Researcher: The target is a DUF1841 family protein, with this sequence: MKEYNPESAPEPESWLELDEQERLLLVERYHRLERIKLPNLTMHALFHTIVENQIASNLEPVVGAVERLMKEGLSRHDAVHAVGSVVAEHLFELLKNKPDDDAATTQARYNAAVERLNATSWRGGQR

The starting design is a 71-residue minibinder: QKFSRQFKFIIKSVAVVMLKILEEKAEKNKLPPEKIEKGRKIVDKLLDAIEGGGDQEEVVELLREFIALLQ

A model of the two together, with the target as the first chain:
């Protein structure tokens, strides 16, 4: 894979064959070349890449959420960003609290937050 | 405890960004070389934990240790 465009889902096998550094570079390059101004490009690319990894590995709540958000009117790029915001919140919550949940409970909480996303509230938060 | 594939992906992506942060701090002389090396060891431990035999508490504590290192 030589190029990444968030409006087209990458081929799962080709995406997963890349090492993580290469995936992050492709996502950063896209946002830089499209002249998207971001306060922290690296953090943006981090959460964006995590979501693309989840889609390529067929994590059902994430795949379903992206499809649903697009049917509700978001571009694929915005749908990926909406899920990325959940990843960020999930990670920061783990860092704020002492972990007392097992991995399965932690995953279930993440999945539920992804399933609660909707395009209307996402757009309202983008202001 | 055995980590889900998804959690491993999250931590691997975070580890790459942690290394990028250390490289930028080293280039700008904003962190002493001893802390740079400690940060690299934290990343190594983090990756070992998700592949080998760490648990979620160890992963979280390594991430907190890295953040504290940058303070």
């Amino acid at each position: 894979m030589k190029e990444y465009n968030p409006e087209s889902a990458p081929e799962p096998e080709s995406w997963l064959e890349l090492d993580e550094q290469e995936r992050l570079l492709l996502v950063e390059r896209y946002h830089r070349l499209e002249r998207i101004k971001l306060p922290n490009l690296t953090m943006h690319a981090l959460f964006h890449t995590i979501v693309e990894n989840q889609i390529a590995s067929n994590l059902e709540p994430v795949v379903g959420a992206v499809e649903r958000l697009m049917k509700e009117g978001l571009s694929r790029h915005d749908a990926v960003h909406a899920v990325g915001s959940v990843v960020a919140e999930h990670l920061f919550e783990l860092l704020k609290n002492k972990p007392d949940d097992d991995a399965a409970t932690t995953q279930a909480r993440y999945n539920a937050a992804v399933e609660r996303l909707n395009a209307t509230s996402w757009r309202g938060g983008q202001r | 405890q055995k980590f889900s594939r998804q959690f491993k992906f999250i931590i691997k992506s975070v580890a790459v960004v942690m290394l990028k942060i250390l490289e930028e701090k080293a280039e700008k002389n904003k962190l002493p070389p001893e802390k740079i090396e400690k940060g690299r060891k934290i990343v190594d431990k983090l990756l070992d934990a998700i592949e080998g035999g760490g648990d979620q508490e160890e992963v979280v504590e390594l991430l907190r240790e890295f953040i504290a290192l940058l303070q």

Where do they meet?

Modeller: Binder helix 1 lies across the target's Leu24, Leu46 and Ile50, bordered by polar residues such as Glu20, Glu28 and Ser57. Binder helix 3 covers the target's Leu94 and Leu95. All structures and binding effects here are computed, not measured.

Researcher: Is phenylalanine 7 to glutamine, in binder helix 1, a gain or a loss for binding?

Modeller: A large predicted loss. Phe7 only grazes the target's Leu94, yet with glutamine the binder cannot be placed reliably. That light contact hardly explains the drop, though the ring may also support the binder's own fold.

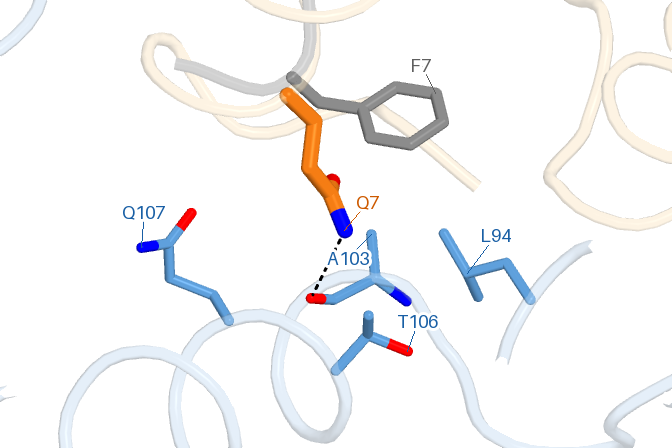
Phenylalanine 7 to glutamine, with the old side chain gray, the new one orange, and target Leu94, Ala103, Thr106 and Gln107 blue. In every panel, a dashed line is a polar contact in that particular model; some don't hold up in repeat predictions, and the text doesn't count them.

Researcher: What does valine 60 to leucine, in helix 3, do to affinity?

Modeller: It raises predicted affinity, and this becomes the working design. Both side chains rest against the target's Leu94 and Leu95, but the longer leucine probably fills the space better. Elsewhere, binder Ser4 and Gln6 settle against target Gln107, while some hydrogen bonds disappear.

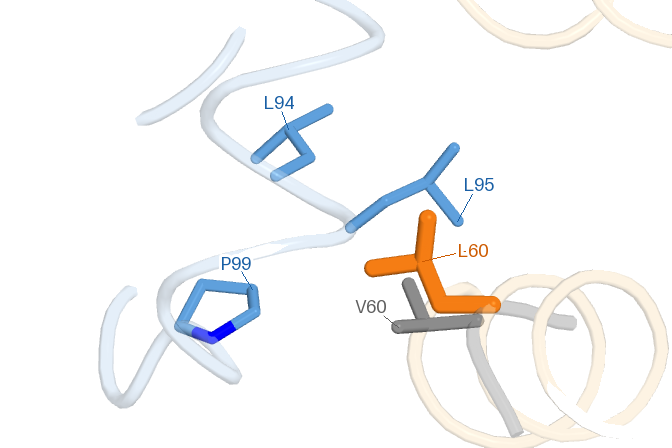
Valine 60 to leucine, beside target Leu94, Leu95 and Pro99.

Researcher: What happens with arginine 5 to asparagine, in helix 1, together with leucine 60 back to valine?

Modeller: Binding is expected to go down, so Arg5 and Leu60 stay. Position 5 loses its hydrogen bond to the backbone of target Ser57, and Val60 reaches target Leu94 but not Leu95. Undoing the previous edit could account for the decline, so asparagine's own effect is unclear.

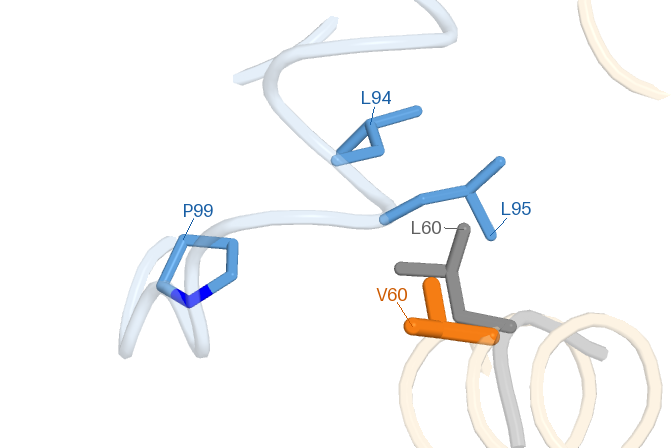
Leucine 60 to valine, beside target Leu94, Leu95 and Pro99.

Researcher: Is leucine 63 to tyrosine, in helix 3, an improvement or a regression?

Modeller: A large predicted regression. Leu63 sits against the target's Leu95, whereas the tyrosine design has no dependable bound arrangement. A bulky ring tipped with a hydroxyl may fit poorly on this nonpolar patch.

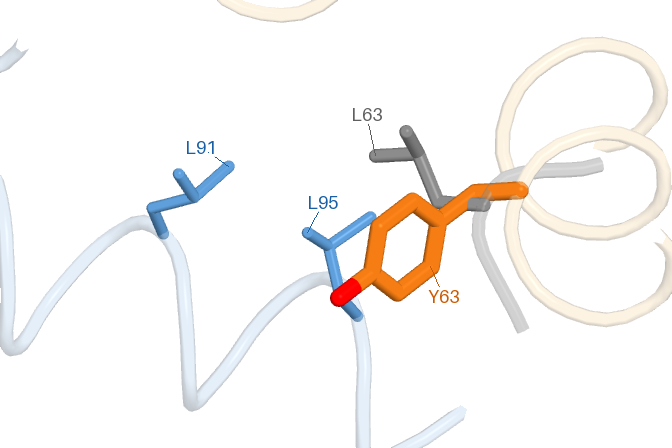
Leucine 63 to tyrosine, near target Leu91 and Leu95.

Researcher: Suppose someone changes valine 17 to isoleucine, in helix 1. Is that an upgrade?

Modeller: No, a predicted downgrade. Either residue meets the target's Leu24, Thr42 and Leu46, but binder Lys20 loses touch with Thr42. The extra carbon may crowd a spot that valine already fills.

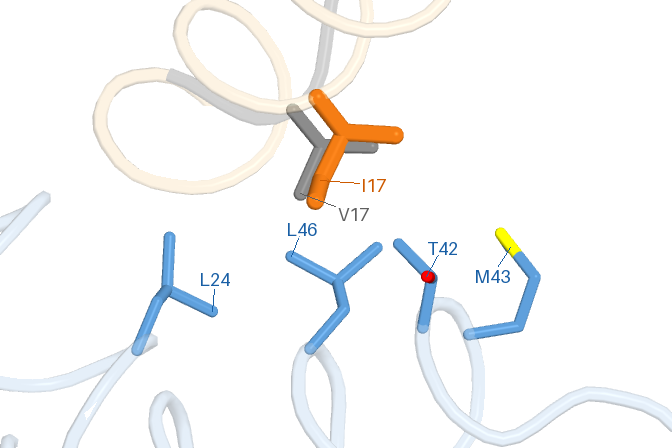
Valine 17 to isoleucine, among target Leu24, Thr42, Met43 and Leu46.

Researcher: Is phenylalanine 9 to lysine, also in helix 1, a gain or a loss?

Modeller: A predicted gain, and Lys9 joins the working design. Phe9 leans on the target's Ser57, which lysine only brushes here. Other contacts fall away, including binder Arg5's hydrogen bond, so contacts don't explain the gain. Perhaps a flexible, charged side chain suits this polar edge better than an oily ring.

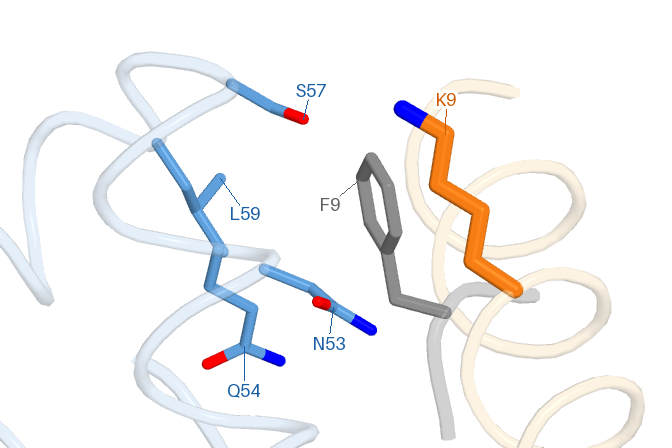
Phenylalanine 9 to lysine, near target Asn53, Gln54, Ser57 and Leu59.

Researcher: What does leucine 60 to asparagine do to affinity?

Modeller: It reduces computed affinity. Asparagine still touches target Leu95 and trades packing against Leu94 for a hydrogen bond to its backbone. Binder Arg64 loses its own bond to that backbone, along with its packing against target Leu95 and Lys98. The new bond seems a poor exchange for nonpolar coverage and a well-seated arginine.

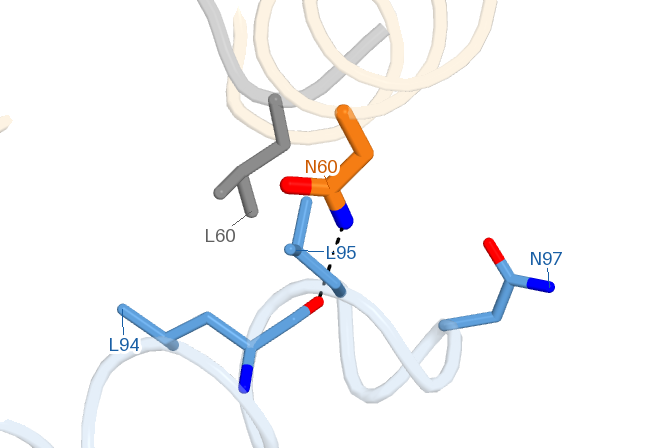
Leucine 60 to asparagine, beside target Leu94, Leu95 and Asn97.

Researcher: What happens to binding with arginine 64 to leucine, in helix 3?

Modeller: It is predicted to fall sharply. Arg64 donates hydrogen bonds to the backbone of target Leu94 and Leu95, and lies against Leu95 and Lys98 despite the lysine's like charge. Leucine keeps no lasting contact. Arginine probably caps the exposed carbonyls where that target helix ends, which a hydrocarbon side chain cannot do.

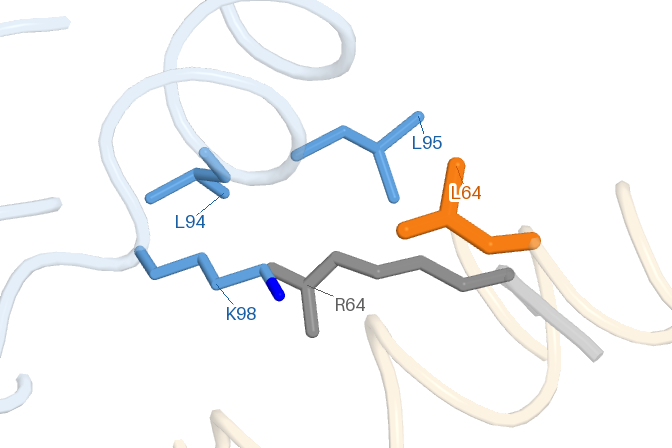
Arginine 64 to leucine, with target Leu94, Leu95 and Lys98.

Researcher: Is lysine 2 to proline, in the binder's opening loop, an improvement or a regression?

Modeller: Neither; predicted binding is on par, and Lys2 stays. Lysine has no stable contact and proline merely skims target Ala103, so this position seems to contribute little.

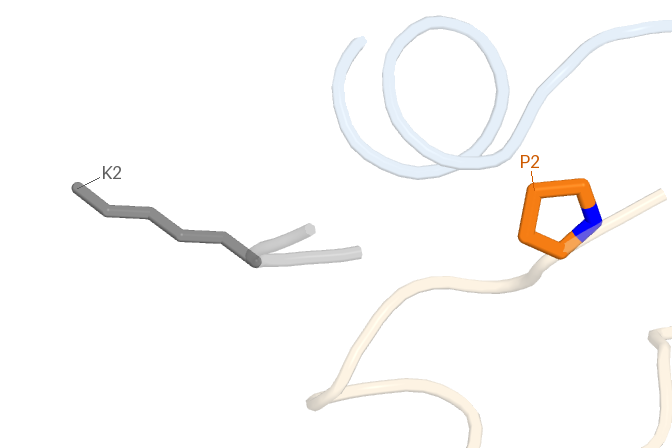
Lysine 2 to proline, with the old binder laid onto the new pose and no target residue close enough to draw.

Researcher: Would phenylalanine 7 to tyrosine be an upgrade?

Modeller: No, the prediction is more of a wash, so Phe7 remains. In the working design its ring rests on target Leu94. Tyrosine keeps that contact and adds target Thr106 and Tyr110, while binder Arg64 slips off target Lys98. Set beside the glutamine design, this suggests that the ring matters and the hydroxyl is simply tolerated.

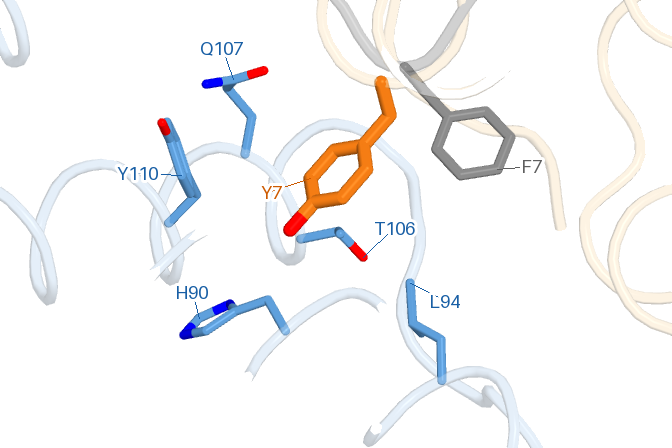
Phenylalanine 7 to tyrosine, among target His90, Leu94, Thr106, Gln107 and Tyr110.

Researcher: Is valine 14 to isoleucine, in helix 1, a gain or a loss?

Modeller: Neither, by prediction, and Val14 is kept. Isoleucine holds valine's contact with target Leu46 and also reaches Leu91, while binder Arg64 again parts from target Lys98. There appears to be room for another carbon, but no net reward.

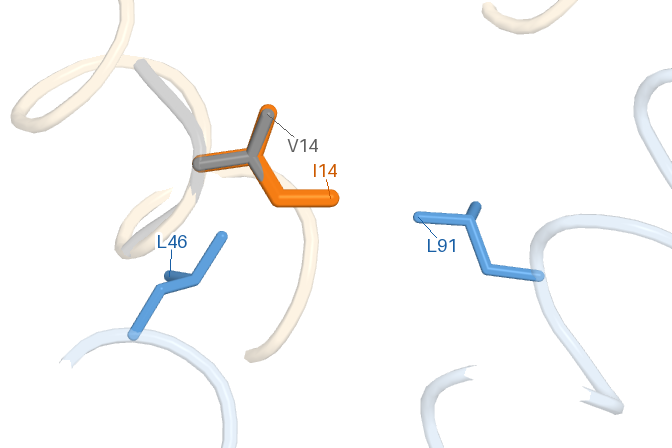
Valine 14 to isoleucine, beside target Leu46 and Leu91.

Researcher: What does valine 16 to isoleucine, further along that helix, do to affinity?

Modeller: It lowers modelled affinity. Both residues lie against the target's Glu20, Gln21 and Leu24, so the contacts offer no explanation.

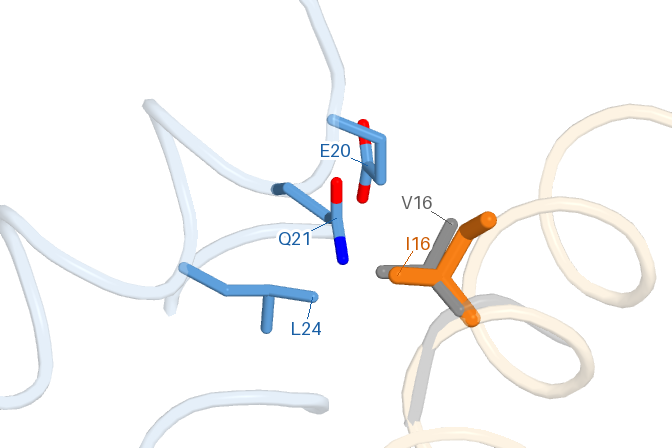
Valine 16 to isoleucine, against target Glu20, Gln21 and Leu24.

Researcher: What happens with valine 16 to alanine plus leucine 63 to phenylalanine?

Modeller: Predicted binding goes down. The small Ala16 still touches target Glu20 and its backbone bonds to Gln21, but it no longer reaches Leu24. Phe63 stays on target Leu95, while binder Arg64 loses its packing there and its bond to target Leu94. Either the smaller residue or the bulkier ring could be responsible.

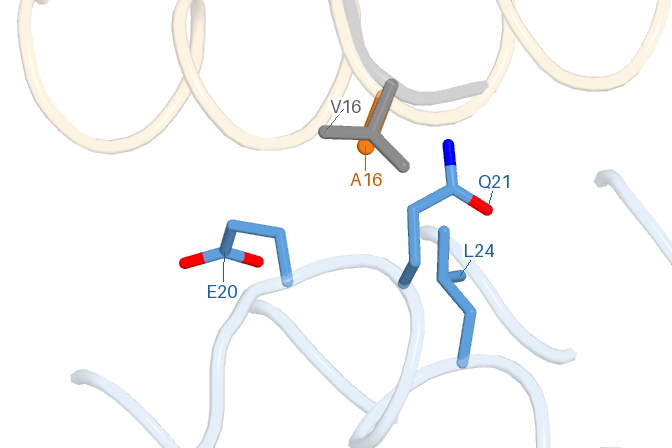
Valine 16 to alanine, with target Glu20, Gln21 and Leu24.

Researcher: Is arginine 64 to methionine an improvement or a regression over the working design?

Modeller: A large computed regression. Methionine makes only glancing contact with target Leu95 and Lys98, and arginine's hydrogen bonds to the backbone are gone. Length and flexibility apparently cannot replace those donors.

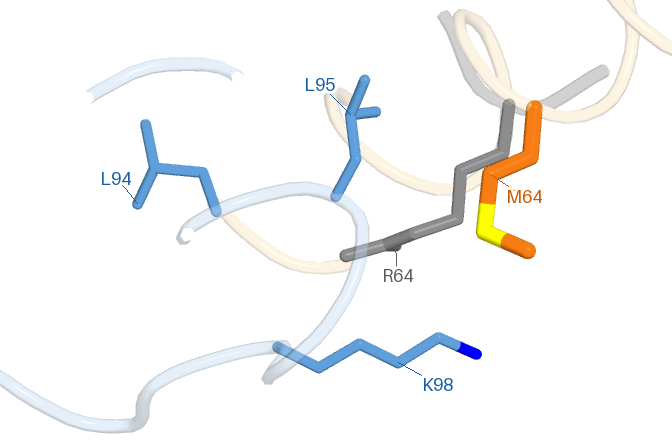
Arginine 64 to methionine, near target Leu94, Leu95 and Lys98.

Researcher: Suppose phenylalanine 7 to leucine comes with arginine 64 to lysine. Is that an upgrade?

Modeller: No, a steep predicted downgrade. Leu7 preserves the contact with target Leu94, but Lys64 scarcely reaches target Leu95 and makes none of arginine's hydrogen bonds. That fits a need for arginine's broad guanidinium group, beyond positive charge alone, although losing the ring at position 7 may also contribute.

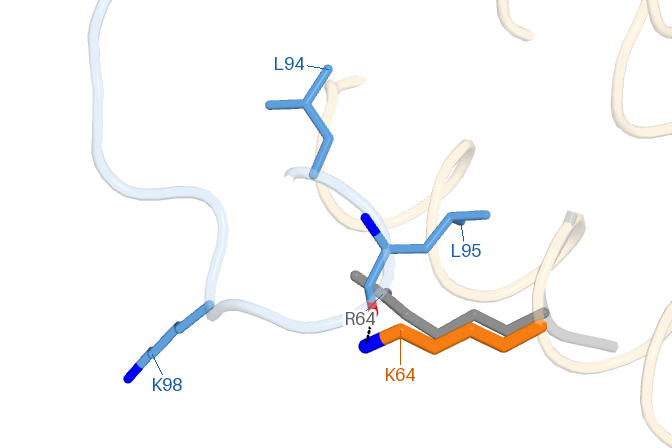
Arginine 64 to lysine, near target Leu94, Leu95 and Lys98.

Researcher: Is serine 4 to threonine, in the opening loop, with serine 13 to methionine, in helix 1, a gain or a loss?

Modeller: A predicted gain, and both edits enter the working design. Where Ser4 only brushes target Ala103, Thr4 nestles against Ala103 and Gln107 and hydrogen-bonds to the latter. Met13 gives up serine's hydrogen bond to target Glu20, but keeps the packing with Glu20 and Ile50 and extends to Thr49. The added coverage plausibly outweighs the contacts that binder Phe7 and Val16 lose with target Leu94 and Leu24, respectively. Neither edit can be credited alone.

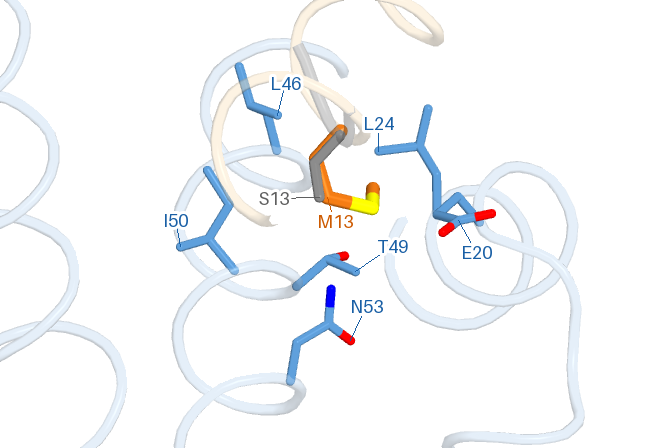
Serine 13 to methionine, among target Glu20, Leu24, Leu46, Thr49, Ile50 and Asn53.

Researcher: What does glutamine 6 to glutamate, early in helix 1, do to affinity?

Modeller: It leaves predicted affinity about the same, and Gln6 stays. These similarly shaped side chains both lie against target Leu59 and Gln107, so shape may matter more than charge here.

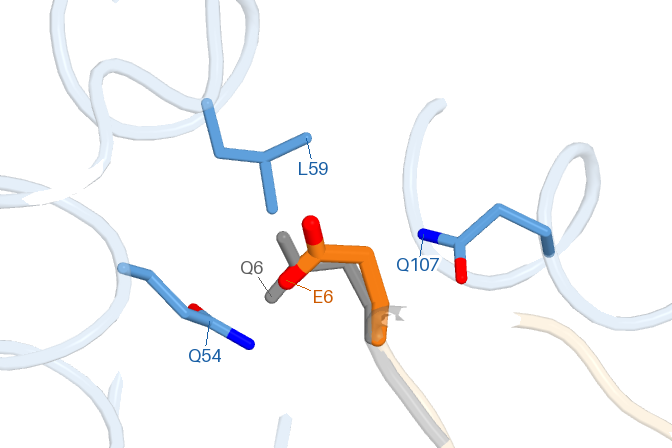
Glutamine 6 to glutamate, near target Gln54, Leu59 and Gln107.

Researcher: What happens to binding with isoleucine 10 to phenylalanine, one turn along?

Modeller: It is expected to drop. The ring keeps isoleucine's contact with target Ile50 and adds Val87 and Leu91. However, binder Thr4 loses its bond to target Gln107, and binder Val14 and Leu60 come away from target Leu46 and Leu95, respectively. The larger side chain may prop the surfaces apart.

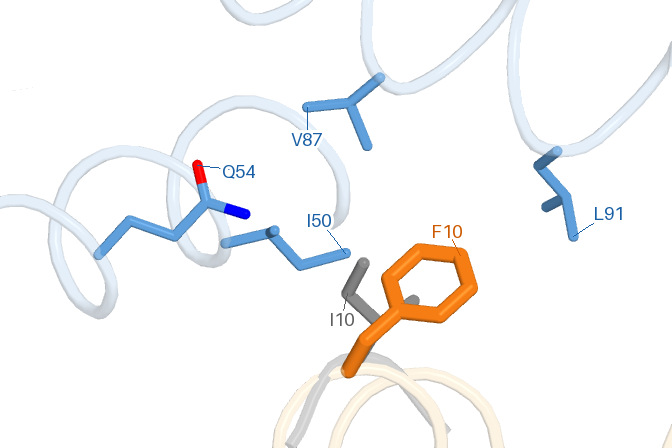
Isoleucine 10 to phenylalanine, among target Ile50, Gln54, Val87 and Leu91.

Researcher: Which design comes out best overall?

Modeller: The one combining valine 60 to leucine, phenylalanine 9 to lysine, serine 4 to threonine and serine 13 to methionine. Its predicted binding is far better than the starting design's, and its interface is modelled with confidence. Its sequence is: QKFTRQFKKIIKMVAVVMLKILEEKAEKNKLPPEKIEKGRKIVDKLLDAIEGGGDQEEVLELLREFIALLQ

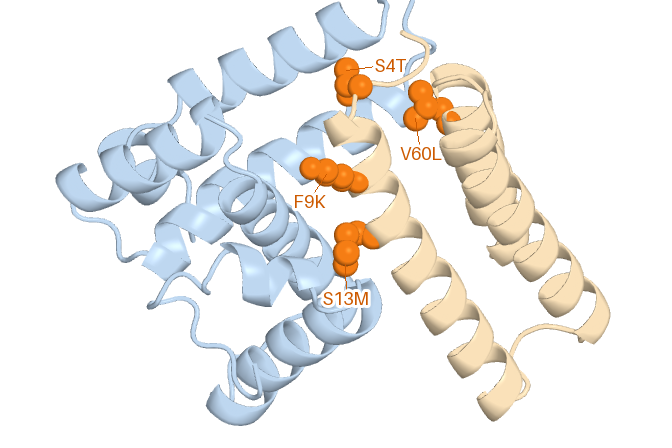
The whole final complex, with the target pale blue, the binder pale orange and the side chains that differ from the start as orange spheres.

Researcher: So what does this target want from a binder?

Modeller: On binder helix 3, the predictions favor leucines at 60 and 63 over the target's Leu94 and Leu95 patch. They strongly favor arginine at 64, which in the final complex bonds to the backbone of target Leu94, Leu95 and Asn97.

On binder helix 1, they favor an aromatic ring at 7 and compact branched residues against the target's helices: Ile10, Val16, Val17, and valine or isoleucine at 14. Met13 and the loop's Thr4 are favored as a pair. Polar residues suit the edges, where in the final complex binder Lys9 hydrogen-bonds to target Ser57 and the unedited Lys20 forms a salt bridge with target Glu28.

The predictions argue against replacing the binder's Arg64, putting a polar amide at 7 or 60, or adding bulk at 10, 16, 17 or 63. A side chain that reaches more of the target is worth judging by what it costs the rest of the interface.